# Fitting a helical minibinder to thioredoxin

This site on bacterial thioredoxin poses a mixed chemical problem: exposed aromatic and methionine side chains lie among charged residues and loops of polar backbone. A binder must cover the greasy parts while compensating any polar group that it takes away from water.

Target sequence: MAQYTIPITDATFEAEVLQSELPVLVDFWAPWCGPCRMIGPVLEEYARDNAHRIKIVKLNVDEEQQWAGRFGVMSIPTMILFHKGKPVGQLVGFRPKHEMYRILDSALDKLETA

Starting binder, 65 residues: ETELEKLERRAFLYGAYAFEEMTRIFVDAVRRGASPEDIAEYAEAFKLFREYMEQFAREIREVLQ

Computed backbone of the complex, before any changes:
Amino acid sequence: MAQYTIPITDATFEAEVLQSELPVLVDFWAPWCGPCRMIGPVLEEYARDNAHRIKIVKLNVDEEQQWAGRFGVMSIPTMILFHKGKPVGQLVGFRPKHEMYRILDSALDKLETA
Amino acid sequence: ETELEKLERRAFLYGAYAFEEMTRIFVDAVRRGASPEDIAEYAEAFKLFREYMEQFAREIREVLQ
Repeated sequence: MAQYTIPITDATFEAEVLQSELPVLVDFWAPWCGPCRMIGPVLEEYARDNAHRIKIVKLNVDEEQQWAGRFGVMSIPTMILFHKGKPVGQLVGFRPKHEMYRILDSALDKLETA
Repeated sequence: ETELEKLERRAFLYGAYAFEEMTRIFVDAVRRGASPEDIAEYAEAFKLFREYMEQFAREIREVLQ
């Protein structure tokens, strides 16, 4: 089964996120977080349909605390968009699928026309 | 990491701050004209948040015994 979102760890964060050529959306989540679990399938679908524009990775903050702490993640779900090794956007809290698509499309459009 | 430290970290991530943020986001969405479908998704998210709080309370009681 193809999986378009990529699980990462604190050990792989630098390579998978900071050194990526594509923009990277980091999904800070945990298995016990219900709203986080609602977002997962939405991000999987978005990643599948937009693989040429964005890389989407998931960091389980219940097991990996270093980078979540470094970027000041105070609640989950939180998503941070990285481009060229720097955070360029942040979405704190749950959003329905339609809003998530709108927000991500807008963010990527901005990066591509900048 | 001790069991208590783990529970404290989870409480930090899911405490009043997380609930306040979800509420603020929902109110903003309603002001922007959220569809009934969007509202239903927000309602499900709030329901799952409550479900975890019940589980969290059980886990705390187990550690404190």

All structures and outcomes here are computed predictions, and none has been confirmed by experiment. Each round makes one replacement in the incumbent, the best design so far, and only a replacement that improves on it is carried forward.

## The binder's second helix

Q: Binder Tyr42 rests against target Phe94 and Pro96. What does Tyr42 to Ser do to complex formation?

A: Complex formation is predicted to be disfavoured, and the starting design remains the incumbent. No reliable bound arrangement emerges, so the new contacts are unknown. Serine is probably too small to cover these two rings.

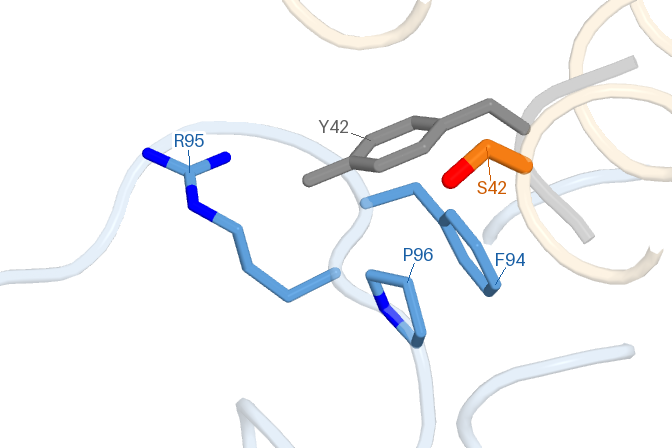
Tyr42 to Ser beside target Phe94, Arg95 and Pro96, with the old side chain gray, the new one orange and target residues blue. Dashes in these pictures mark polar contacts in a single prediction; a bond that most other predictions lack is treated as absent in the text.

Q: Farther along this helix, Leu48 lies against target Gly34 and Met38. Any binding penalty from Leu48 to Ile?

A: Yes, a penalty is predicted, so Leu48 stays. The binder cannot be placed with confidence, leaving no contacts to explain why. Isoleucine branches closer to the backbone, which may suit this helical position less well.

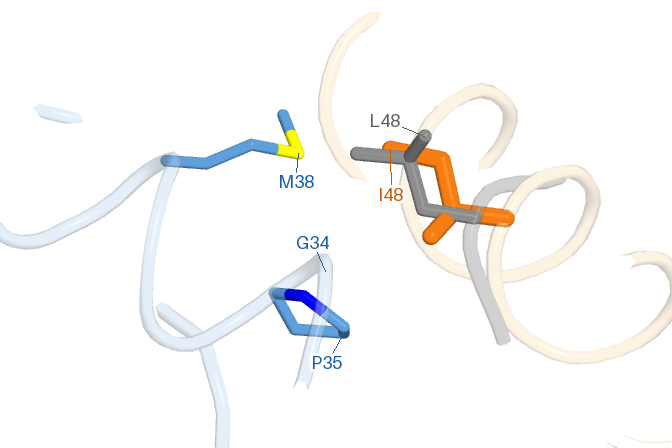
Leu48 to Ile beside target Gly34, Pro35 and Met38.

## The target's Val92–Arg95 segment

Q: Glu21, in the binder's first helix, leans on target Val92. True or false: Glu21 to Ala would cost the binder some of its binding.

A: False; it is predicted to gain binding, and Ala21 enters the incumbent. Alanine only grazes Val92, so the benefit plausibly comes from removing a charge beside a nonpolar group.

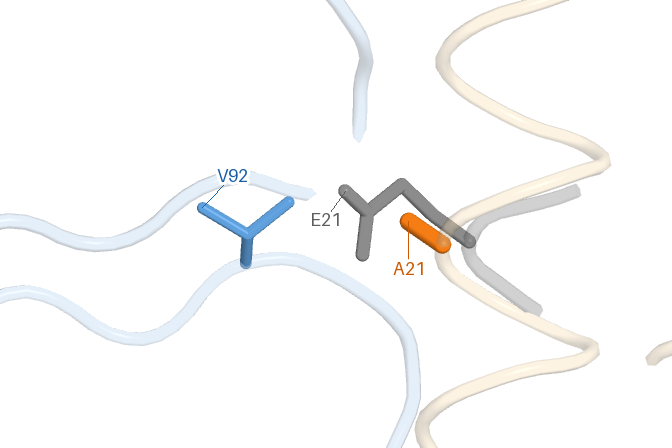
Glu21 to Ala beside target Val92.

Q: One turn along, binder Ile25 covers target Gly93 and Arg95. How does Ile25 to Asn look for binding?

A: Promising: predicted binding improves, and Asn25 is carried forward. It hydrogen-bonds to the target backbone at Val92 and Phe94, and also to Arg95. Nearby, binder Ala21 and Met22 settle against target Val92 and Phe94, respectively. The amide likely satisfies polar groups that isoleucine could only cover.

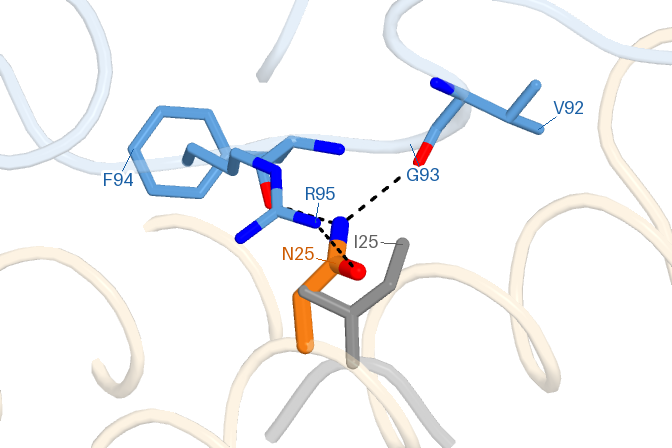
Ile25 to Asn beside target Val92, Gly93, Phe94 and Arg95.

## Around the target's Trp32 and Met74

Q: Tyr14, in the binder's first helix, contacts target Trp32, Cys33 and Pro35. Should Tyr14 to Trp be avoided?

A: Yes, modelled binding drops, and the incumbent stands. Of those partners, tryptophan keeps only Trp32, suggesting that the larger ring fits this space poorly.

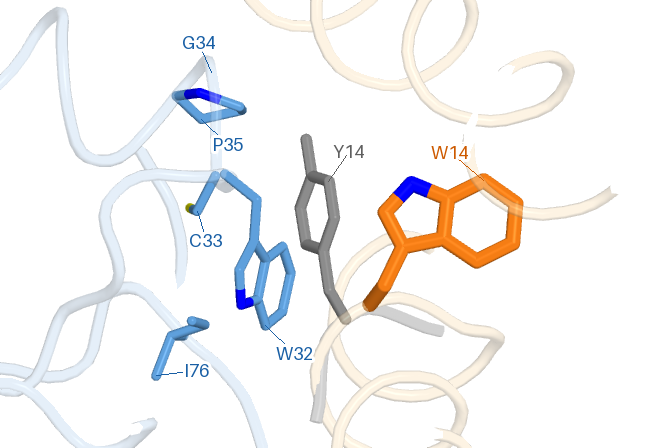
Tyr14 to Trp beside target Trp32, Cys33 and Pro35.

Q: A turn earlier, binder Arg10 lies against target Trp32 and forms a salt bridge with target Asp62. What outcome would you predict for complex formation after Arg10 to Gly?

A: Complex formation is predicted to be disfavoured, so Arg10 stays. Glycine makes no lasting contact, and binder Leu13 loses its backbone hydrogen bond to target Ile76. Losing the long side chain probably loosens this end of the interface.

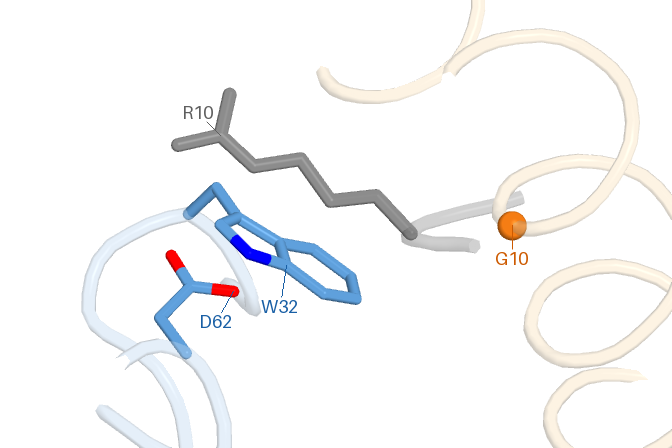
Arg10 to Gly beside target Trp32 and Asp62.

Q: Binder Tyr14 still touches target Trp32, Cys33 and Pro35. Any binding penalty from Tyr14 to Gly?

A: None; the prediction is a bonus, and Gly14 joins the incumbent. Glycine hardly reaches Trp32, and binder Arg10 loses its salt bridge. However, binder Arg9 gains a hydrogen bond to the backbone of target Asp62, while binder Phe12 and Leu13 pick up target Met74 and Val73, respectively. Removing the ring may let the helix seat better.

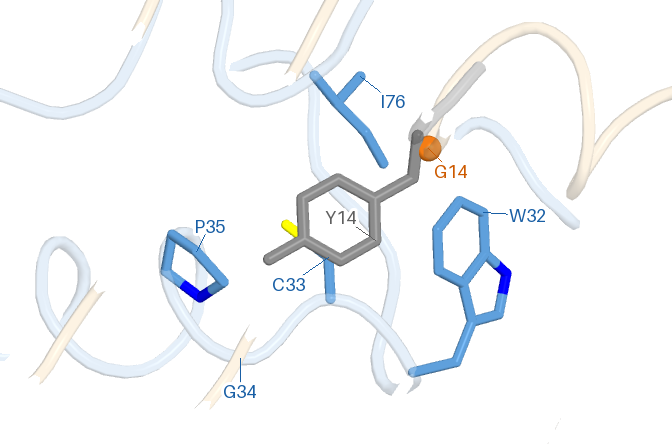
Tyr14 to Gly beside target Trp32, Cys33 and Pro35.

Q: Phe12, in the binder's first helix, now rests on target Met74. True or false: Phe12 to Asn would cost some binding.

A: False; binding is predicted to be retained, though without a gain the incumbent keeps Phe12. Asparagine only brushes Met74, while binder Arg10 regains its salt bridge. Either the ring contributes little or the bridge offsets its loss.

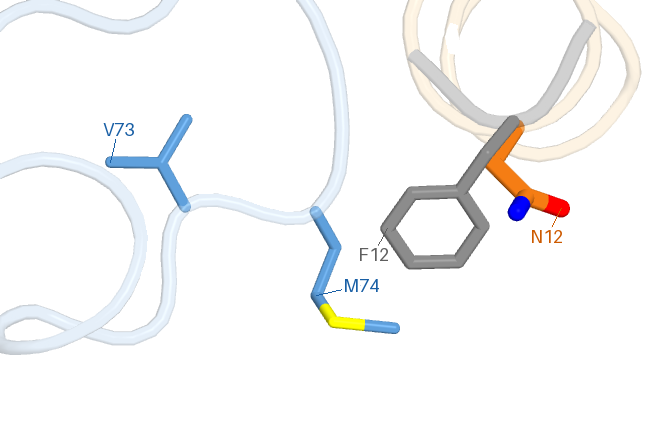
Phe12 to Asn beside target Val73 and Met74.

## Along the target's loops

Q: Asp38, in the binder's second helix, touches target Pro96 and sits near the similarly charged target Glu99. How does Asp38 to Ala look for binding?

A: Unremarkable, with predicted binding about the same, so Asp38 stays. Alanine keeps the Pro96 contact and removes the charge, which suggests that the repulsion costs little.

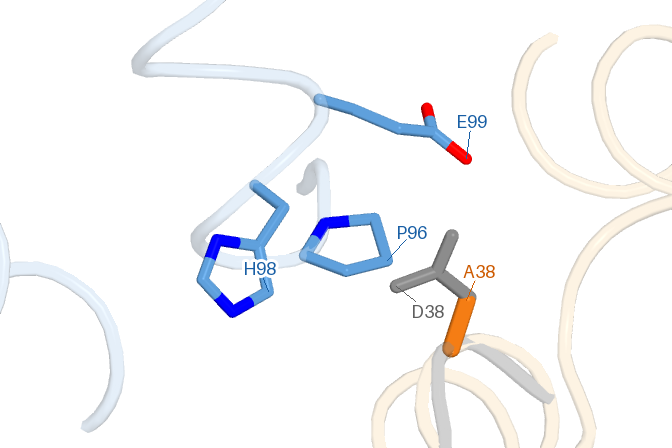
Asp38 to Ala beside target Pro96, His98 and Glu99.

Q: Leu13, in the binder's first helix, nestles among target Val61, Val73, Met74 and Ser75, and its backbone hydrogen-bonds to that of target Ile76. Should Leu13 to Glu be avoided?

A: Yes, computed binding drops, and Leu13 is kept. Glutamate preserves the backbone bond but loses the side-chain packing. This largely nonpolar patch probably cannot repay a carboxylate for shedding its water.

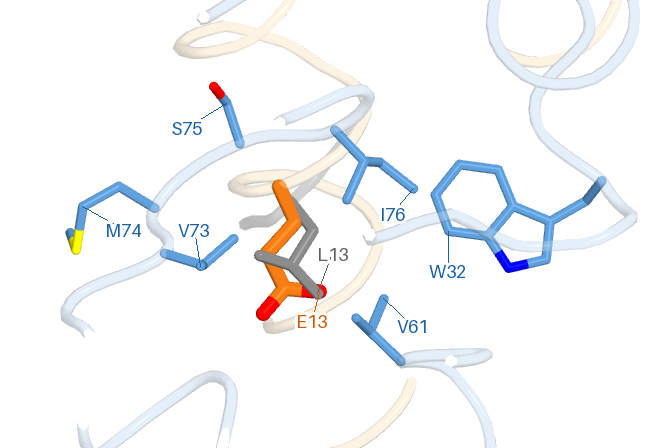
Leu13 to Glu beside target Val61, Val73, Met74, Ser75 and Ile76.

Q: Next door, binder Gly14 scarcely meets target Trp32. What do you predict for complex formation after Gly14 to Leu?

A: The replacement is predicted to leave complex formation essentially unaffected, and Gly14 remains. Leucine reaches target Trp32 and Cys33, but binder Leu13 trades much of its packing for contact with target Ile76. Taken together, the rounds at this position suggest room for an aliphatic side chain but a cost for aromatic bulk.

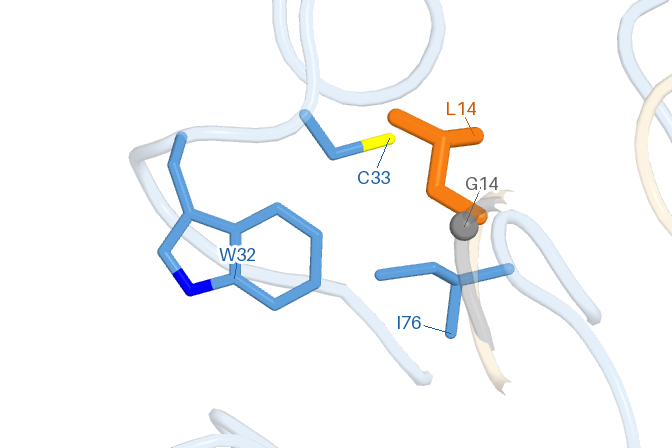
Gly14 to Leu beside target Trp32, Cys33 and Ile76.

Q: Binder Asn25 now hydrogen-bonds to target Arg95 and to the target backbone at Val92, Gly93 and Phe94. Any binding penalty from Asn25 to Asp?

A: Yes, a large predicted penalty, so Asn25 stays. Aspartate forms a salt bridge with Arg95, but the backbone bonds vanish, as does the packing of binder Ala21 and Met22. Although similar in shape, aspartate lacks the amide's hydrogen-bond donor and probably presents a negative charge to backbone carbonyls.

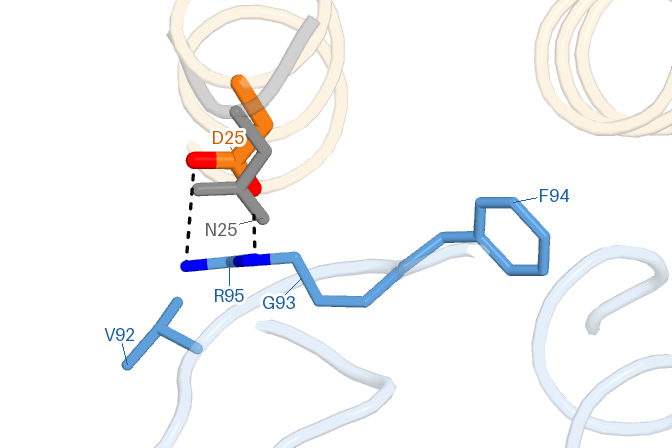
Asn25 to Asp beside target Val92, Gly93, Phe94 and Arg95.

Q: Tyr52, in the binder's second helix, leans on target Trp32. True or false: Tyr52 to Asp would cost some binding.

A: False; a gain in binding is predicted, and Asp52 enters the incumbent. It touches target Cys33 and hydrogen-bonds to the backbone of target Gly34. That glycine begins a helix, where exposed backbone NH groups tend to welcome a carboxylate, which may explain the gain.

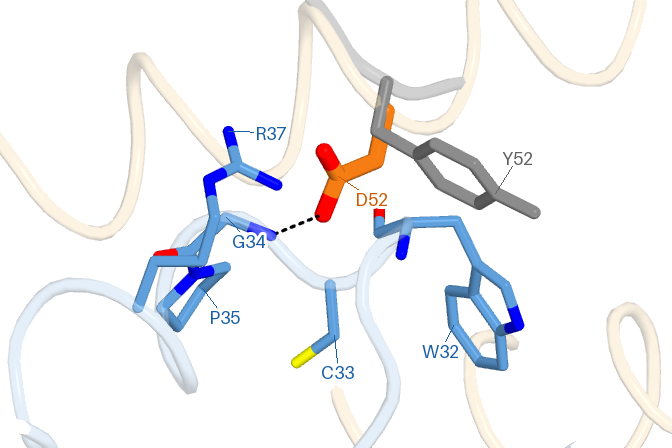
Tyr52 to Asp beside target Trp32, Cys33 and Gly34.

## The middle of the binder's first helix

Q: Binder Tyr17 lies against target Met74. How does Tyr17 to His look for binding?

A: Unremarkable: modelled binding is about the same, and Tyr17 stays. Histidine also rests on Met74, so a smaller ring appears adequate, although contacts shift elsewhere.

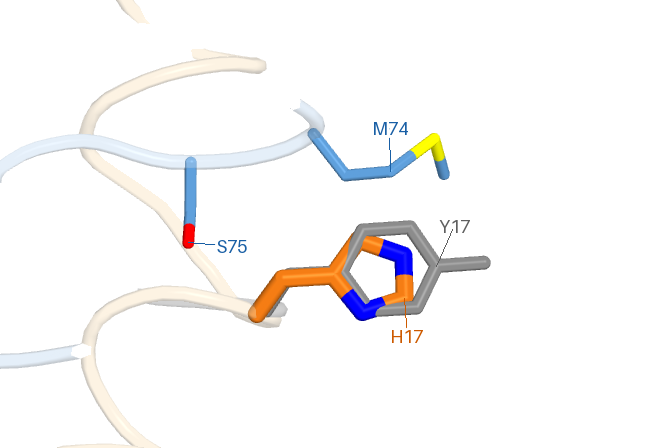
Tyr17 to His beside target Met74 and Ser75.

Q: With binder Tyr17 still on target Met74, should Tyr17 to Ala be avoided?

A: Not necessarily; it is predicted to be neutral, and the incumbent is unchanged. Alanine only skims target Met74 and Ser75. As with histidine, binder Arg10 regains its salt bridge and binder Phe56 reaches target Trp32, perhaps compensating for contacts that are lost.

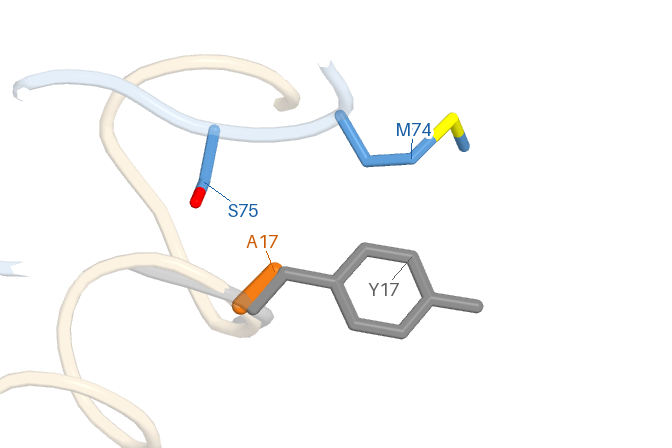
Tyr17 to Ala beside target Met74 and Ser75.

Q: Binder Ala21 sits against target Val92. What would Ala21 to Gln do to complex formation?

A: Complex formation is predicted to be essentially unaffected, so Ala21 remains. Glutamine keeps the Val92 contact. Since it is about the size of the original glutamate, charge looks a likelier drawback of that residue than bulk.

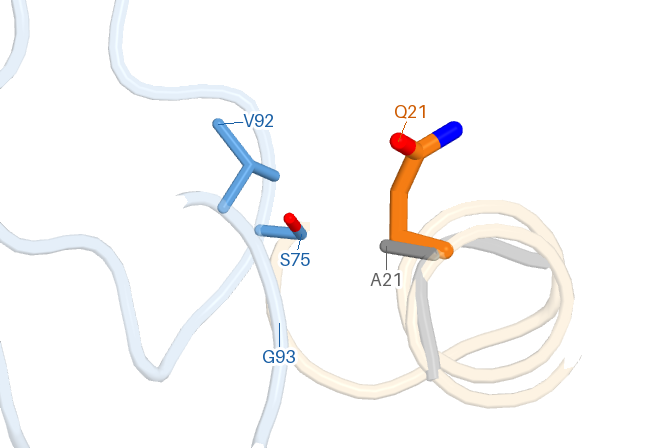
Ala21 to Gln beside target Ser75, Val92 and Gly93.

Q: Binder Arg24 has no persistent partner on the target. Any binding penalty from Arg24 to Ser?

A: None is predicted, and no bonus either, so Arg24 stays. Serine finds no regular partner, presumably because this position lies outside the contact surface.

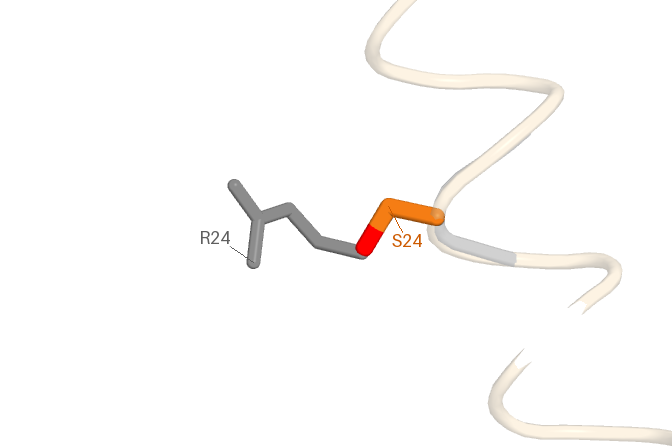
Arg24 to Ser, with no target residue close enough to be drawn.

## Beside the target's Phe94 and Pro96

Q: Glu41, in the binder's second helix, touches target Phe94 and Pro96 and hydrogen-bonds to the backbone of target Lys97. True or false: Glu41 to Trp would cost some binding.

A: False; binding is expected to hold about level, and Glu41 stays. Tryptophan packs against those same residues and reaches target Met38 and Val42, but loses the hydrogen bond. The wider coverage may simply balance that loss.

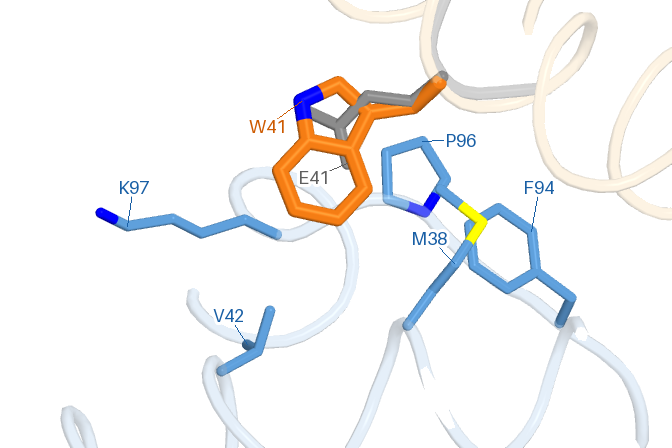
Glu41 to Trp beside target Met38, Val42, Phe94, Pro96 and Lys97.

## The whole interface

The best design overall carries Tyr14 to Gly, Glu21 to Ala, Ile25 to Asn and Tyr52 to Asp. Its predicted binding is far better than that of the start, and its interface is modelled with confidence.

Final binder: ETELEKLERRAFLGGAYAFEAMTRNFVDAVRRGASPEDIAEYAEAFKLFREDMEQFAREIREVLQ

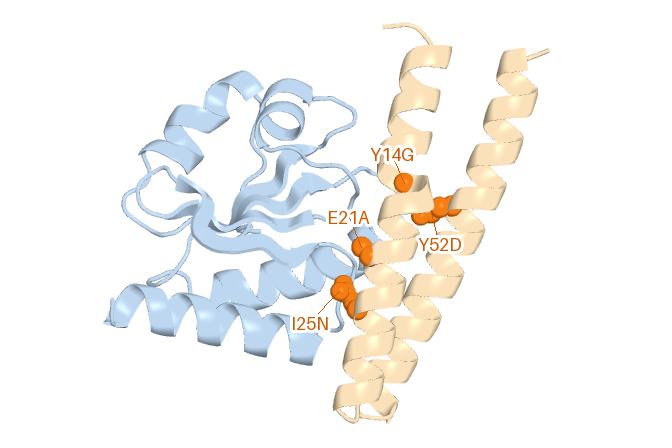
The final complex, with the target pale blue, the binder pale orange and side chains that differ from the start as orange spheres.

The predictions favour polar side chains matched to the target's exposed backbone. Binder position 25 does best with an amide facing target Val92–Arg95, and position 52 with a short carboxylate beside target Gly34. They also favour keeping binder Leu13 in its nonpolar patch and Arg10 against target Trp32. Binder Tyr42 and Leu48 appear worth keeping too, though the structural reasons are less certain.

Binder position 14 suits glycine or leucine, and position 21 an uncharged residue, while positions 12, 17, 24, 38 and 41 tolerate the replacements tried. The predictions argue against aromatic bulk at binder position 14 and against negative charge at 13, 21 and especially 25, where even a salt bridge does not appear to make up for lost hydrogen bonds to the target's backbone.